The target is an EthD family reductase from Actinomycetota.

Target sequence: MIRVFVLYPEPPDQERYEQHVELSRREVPHATIRHGRIFGSPQGEPDFAYYFEYEFPDRDAFRASEGGLSKAAEDANAMGIDFRVFFASVQ

Starting minibinder sequence: NFKGVRVRVTVRVEGREHSLIVPLDDAGEARRIVERELSEYSSFRITIAYWEVLAQMRRIRRALAQ

All structures and changes in binding described here come from computation, not measurement.

If G28K is made in the starting binder, predicted binding to the target goes down. G28, in the binder's first helix, has no lasting contact with the target, and the lysine variant cannot be placed on the target with confidence, so contacts do not explain the loss. The starting design remains the incumbent, the best so far and the basis for the next variant.

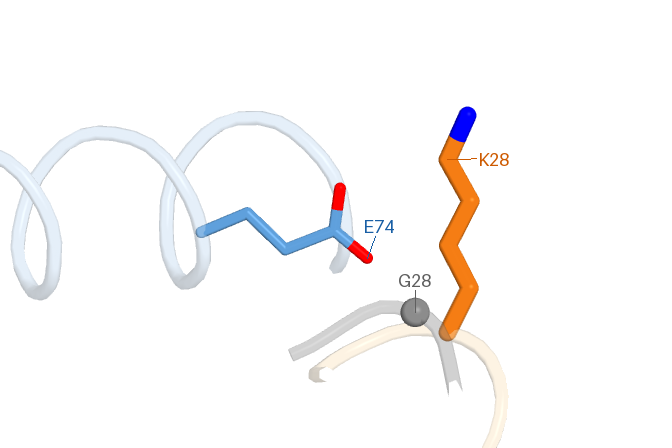
G28K near target E74, with the old side chain in gray, the new one in orange and the target in blue. The close-ups each come from a single predicted structure, whose polar contacts are dashed; the text counts only contacts that most of the models share.

Carrying R58N, the binder forms a predicted interaction far stronger than the incumbent's. In the second helix, R58 lies against the target loop of G80, I81 and D82 and pairs with the charge of D82. Asparagine still touches G80 and hydrogen bonds to the I81 backbone. Nearby, binder R61 gains a hydrogen bond to target N77, while binder R62 loses its salt bridge to D82. A short amide that meets the backbone seems to suit this loop better than a long cation. R58N is carried forward.

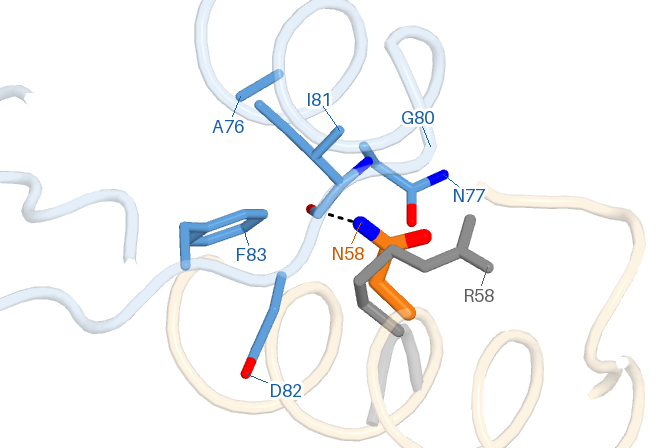
R58N among target A76, N77, G80, I81, D82 and F83.

The E52L variant is predicted to bind the target worse. Glutamate and leucine alike only graze target V85 from the second helix. Binder F44 gains contact with target I2, and binder W51 a hydrogen bond to the backbone of target L69, so the contacts leave the decline unexplained. E52 stays.

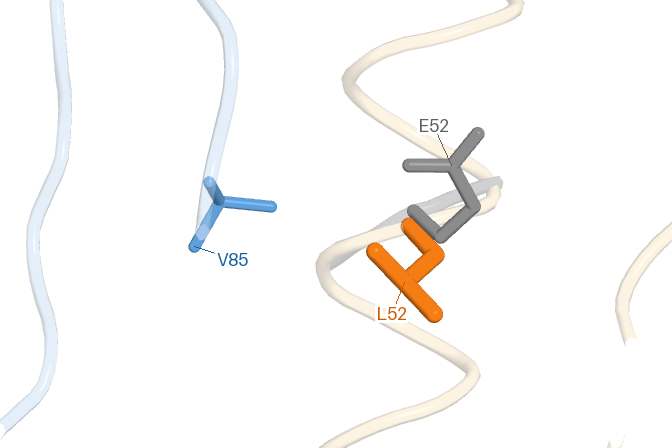
E52L beside target V85.

If Y50F+R62Q is made in the second helix, computed binding falls. Phenylalanine keeps the tyrosine's contact with target S70 and E74 and adds A73, but has no hydroxyl to bond with E74. Glutamine preserves the arginine's hold on the target loop, including a hydrogen bond to the G80 backbone, but forfeits the salt bridge to target E10. Each mutation removes a partner for a carboxylate, and either could be responsible. Neither is kept.

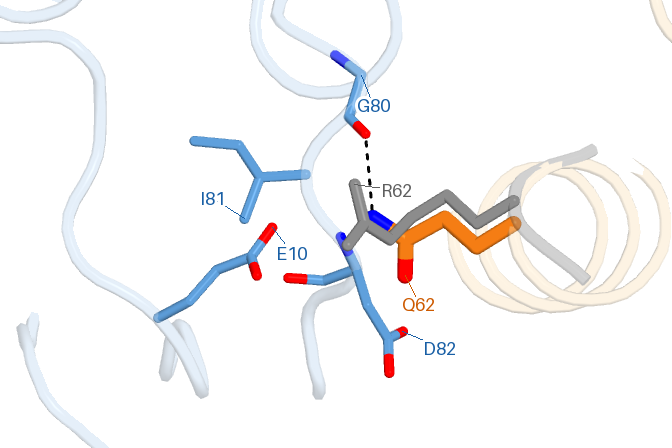
R62Q with target E10, G80, I81 and D82.

Carrying R31M, the binder has a weaker modelled interaction than the incumbent. R31 reaches from the first helix to form a salt bridge with target E74, whereas the uncharged methionine rests on target S70. Binder Y50 shifts from E74 toward S70 and A73, and binder L54 also loses touch with E74. The positive charge may therefore help hold this glutamate where other side chains can use it. The incumbent stands.

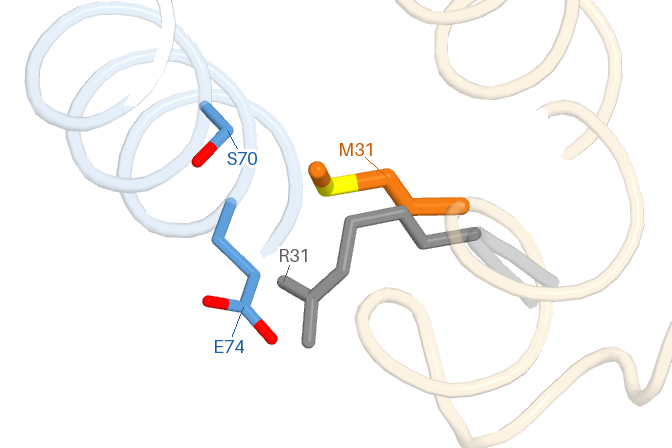
R31M with target S70 and E74.

For the I48Y+W51M variant, the prediction is poorer binding. Tyrosine at binder position 48 meets target F87, as isoleucine does. W51, in the middle of the second helix, spans a largely hydrophobic pocket formed by target V6, Y54, L69, A72, A73, F83, V85 and F87. Methionine reaches only L69, A73, V85 and F87. An underfilled pocket is a plausible cause, although the two mutations are not separated. Both are dropped.

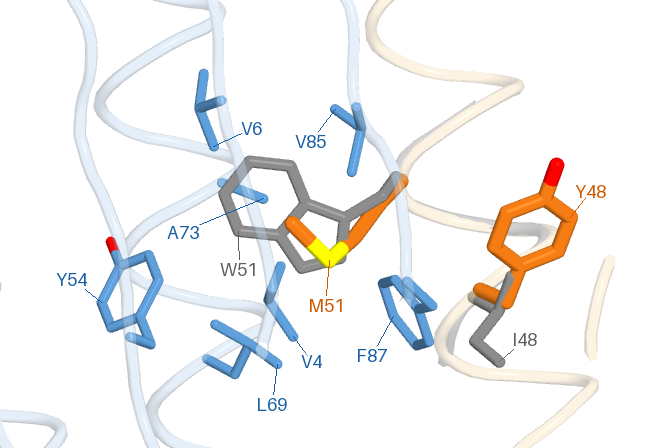
I48Y+W51M among target V4, V6, Y54, L69, A73, V85 and F87.

If W51I+A55Q is introduced, predicted binding drops steeply. Of the tryptophan's target partners, isoleucine retains just A73, V85 and F87. One turn along the helix, glutamine keeps the alanine's contact with target F83 and adds R84 and a hydrogen bond to the V85 backbone. These additions may fail to offset the missing indole, or the larger residue at 55 may carry its own cost. The pair is set aside.

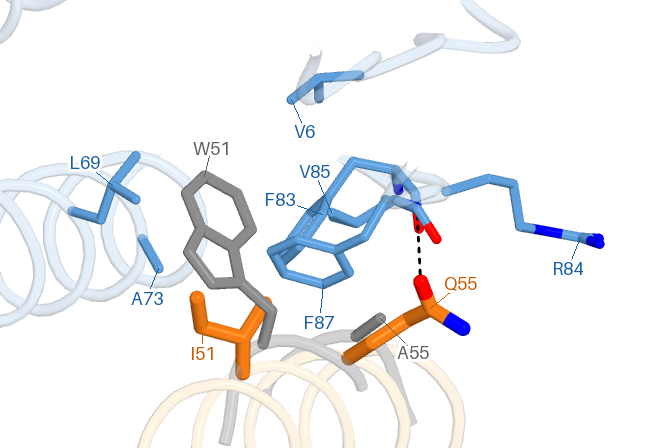
W51I+A55Q among target V6, L69, A73, F83, R84, V85 and F87.

With A27V, the binder's computed interaction is stronger than the incumbent's. A27, in the first helix, only brushes target E74 and N77, while valine settles against E74. Its extra methyl groups probably close a small gap, since even a charged residue such as glutamate offers methylene groups for nonpolar contact. A27V joins R58N in the incumbent.

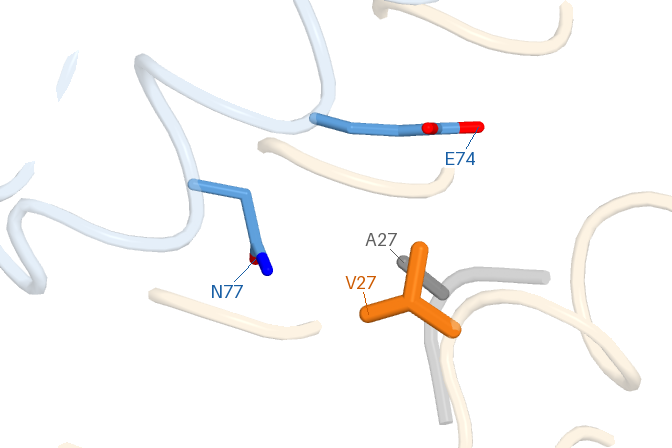
A27V beside target E74 and N77.

The F44A+L54F variant is expected to bind far worse. In the incumbent's second helix, F44 leans on target F62 and bonds through its backbone to E66, while L54 lies across target A73, E74 and N77. The variant yields no reliable bound arrangement. A gap at one site and crowding at the other are both conceivable, but no contacts are available to distinguish them. Neither mutation is retained.

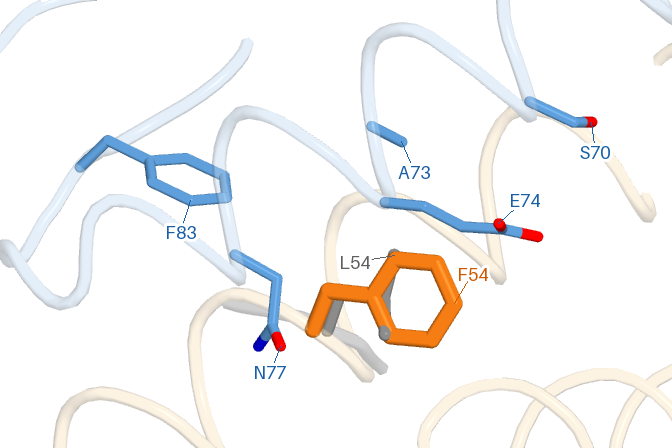
L54F with target S70, A73, E74, N77 and F83.

If W51R is made, modelled binding goes down sharply. The contacts that replace those of the tryptophan are unknown, because the binder's position on the target becomes uncertain. Arginine would bring a strongly hydrated charge into a mostly nonpolar pocket, a likely penalty on top of losing the indole. W51 stays.

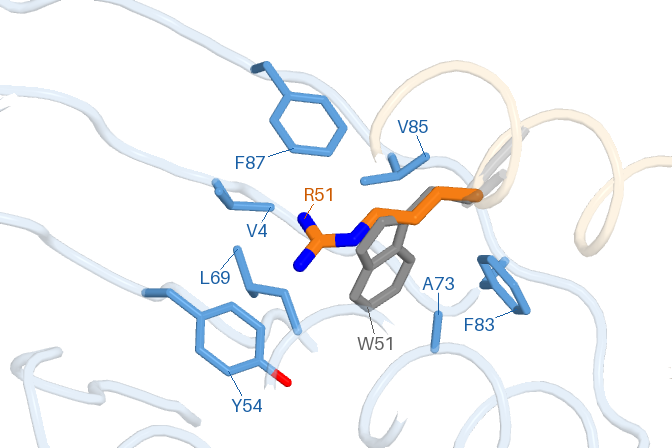
W51R, superimposed on the incumbent's pose, among target V4, Y54, L69, A73, F83, V85 and F87.

Carrying N58K, the binder forms a much weaker predicted interaction than the incumbent. N58 touches target N77 and hydrogen bonds to the I81 backbone, whereas the lysine variant has no dependable model of its complex. Together with the earlier arginine, this suggests that long, positive side chains fit the position poorly despite the nearby target D82. Asparagine is kept.

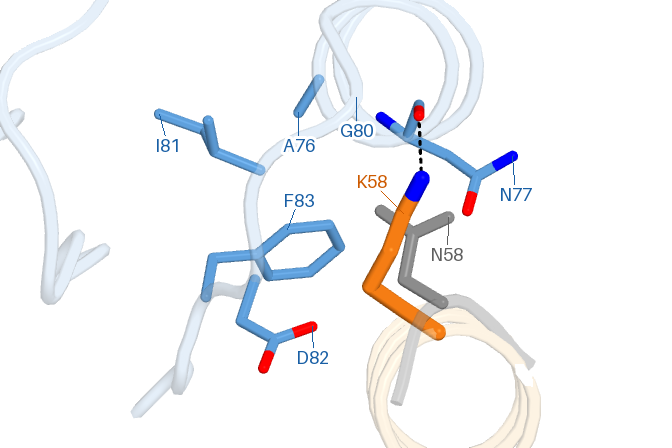
N58K among target A76, N77, G80, I81, D82 and F83.

For the R31K+T47L variant, the prediction is better binding. Lysine preserves the arginine's salt bridge to target E74. In the second helix, T47 touches only target E66, while leucine extends along the target helix to L69 and S70. Binder N58 gains a hydrogen bond to the backbone of target N77, though binder F44 loses its bond to E66 and W51 its contact with target Y54. Broader nonpolar coverage with the charge pair intact is a reasonable explanation, but neither mutation is tested alone. Both enter the incumbent.

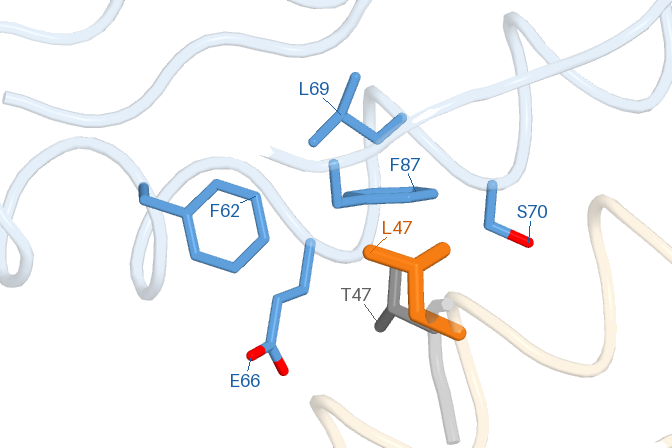
T47L among target F62, E66, L69, S70 and F87.

If R62F is made near the end of the binder's second helix, computed binding falls a long way. Arginine forms a salt bridge with target E10, hydrogen bonds to the G80 backbone and touches I81. Phenylalanine lies against I81 and D82 but can make neither polar interaction, and binder N58 loses contact with G80. Nonpolar contact appears to be a poor substitute between these target loops, and R62 remains.

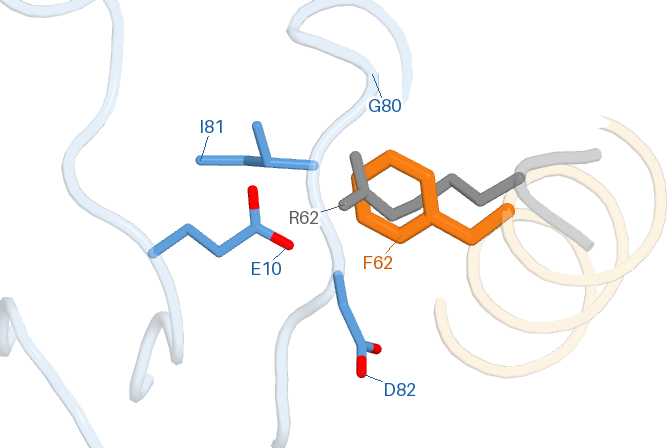
R62F with target E10, G80, I81 and D82.

With S43Y, the binder's modelled interaction is far weaker than the incumbent's. S43, early in the second helix, hydrogen bonds to target E66. Tyrosine rests against target R63 and E66 without that bond, while binder L47 loses target S70 and binder R62 loses target I81. The ring probably carries the hydroxyl out of position and may nudge the whole helix. Serine is retained.

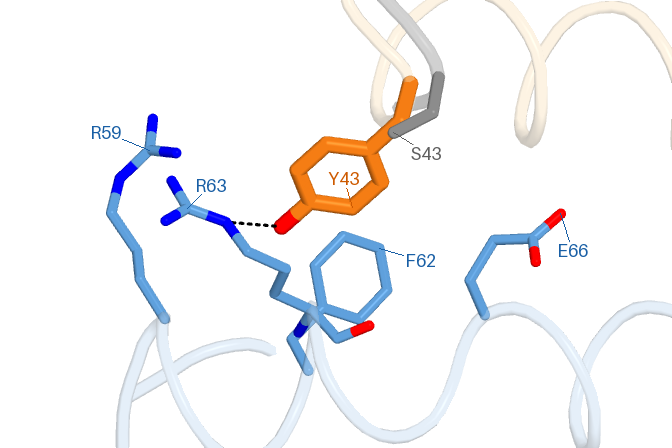
S43Y with target R59, F62, R63 and E66.

The R62Y variant is predicted to bind much worse. Tyrosine does hydrogen bond to target E10, but gives up the arginine's salt bridge and its contacts with G80 and I81. Binder N58 again loses G80, although binder F44 regains its backbone bond to target E66. Glutamine, phenylalanine and tyrosine all lack the positive charge, which points to the pairing with E10 as important. The incumbent is unchanged.

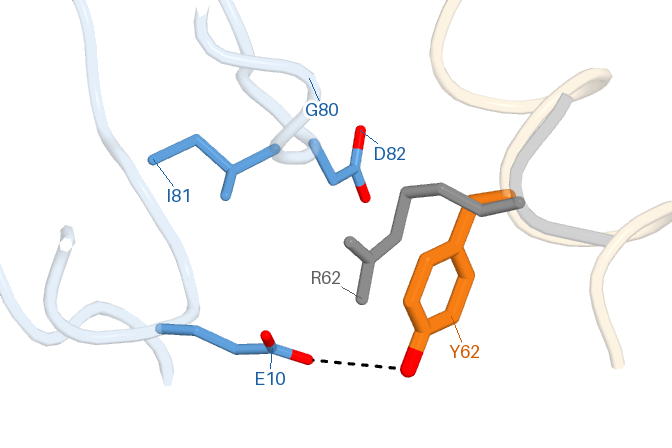
R62Y with target E10, G80, I81 and D82.

If W51I is made alone, predicted binding decreases. Isoleucine keeps target A73 and V85 but loses V6, A72, F83 and F87, so hydrophobicity without the reach of the indole seems insufficient. The decline is milder than with W51I+A55Q, hinting that glutamine adds a cost, though the two variants are built on different incumbents. Tryptophan stays.

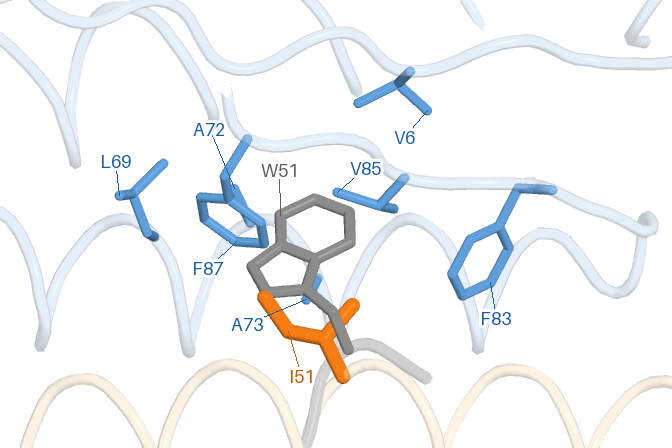
W51I among target V6, L69, A72, A73, F83, V85 and F87.

Carrying F44V+W51Y, the binder forms a weaker computed interaction than the incumbent. Valine maintains the phenylalanine's contact with target F62. Tyrosine keeps target A73, V85 and F87 and bonds to the L69 backbone, but misses V6, A72 and F83. A single ring may fill the pocket too sparsely, although the smaller residue at 44 could also contribute. Neither is carried forward.

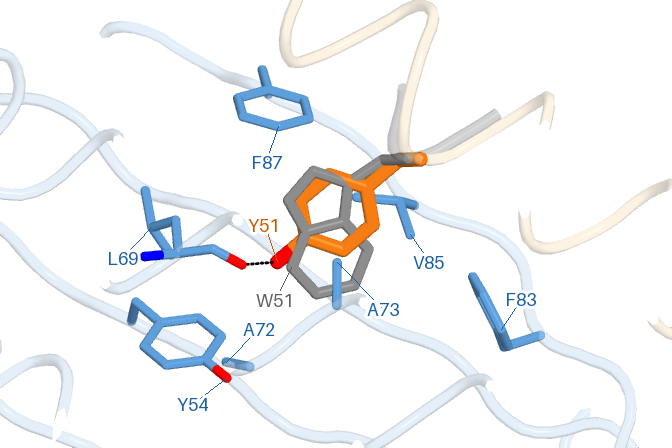
W51Y among target Y54, L69, A72, A73, F83, V85 and F87.

For the variant with L54F alone, the prediction is far poorer binding. Phenylalanine touches the same target residues as leucine: A73, E74 and N77. The difference lies with its binder neighbors, as V27 and Y50 both lose contact with E74, including the tyrosine's hydrogen bond. The ring probably crowds this cluster, which could also account for the result with F44A+L54F. Leucine is kept.

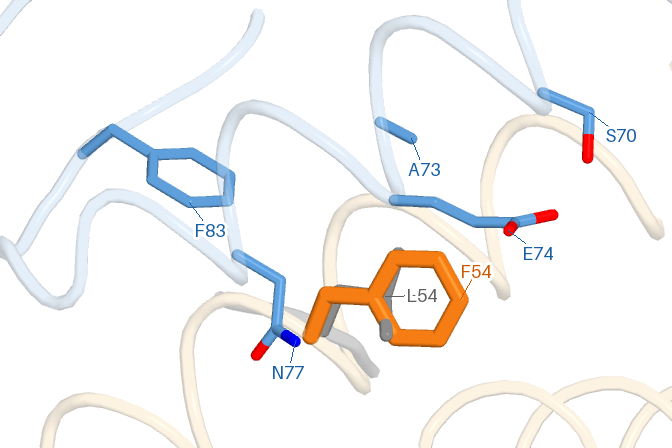
L54F with target S70, A73, E74, N77 and F83.

The best design of the series carries A27V+R31K+T47L+R58N. It is predicted to bind far better than the start, and its interface is modelled with confidence.

Final sequence: NFKGVRVRVTVRVEGREHSLIVPLDDVGEAKRIVERELSEYSSFRILIAYWEVLAQMNRIRRALAQ

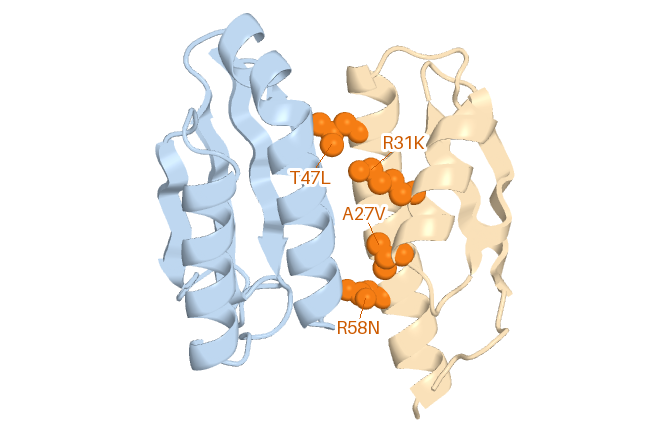
The whole final complex, with the target in pale blue, the binder in pale orange and side chains that differ from the start as orange spheres.

The predictions favor a binder helix that places tryptophan at position 51 in the pocket lined by target V6, A72, A73, F83, V85 and F87. Every variant with a smaller or charged residue there fares worse. Binder F44, L47, I48, L54 and A55 supply the surrounding nonpolar surface. Of these, only position 54 is tested alone, and leucine is strongly preferred to phenylalanine.

Around that core, the predictions favor closely matched polar partners. Target E74 is best served by a positive residue at binder position 31, valine at 27 and probably the tyrosine hydroxyl at 50. Target E66 suits a small hydrogen bond donor such as serine at 43. The target loops favor asparagine at 58, bonding to the backbone, and arginine at 62, linking E10 with G80. The choices to avoid are aromatic rings at binder positions 43, 54 and 62, long cations at 58 and loss of charge at 31 or 62, along with lysine at 28 and leucine at 52, whose predicted costs remain unexplained.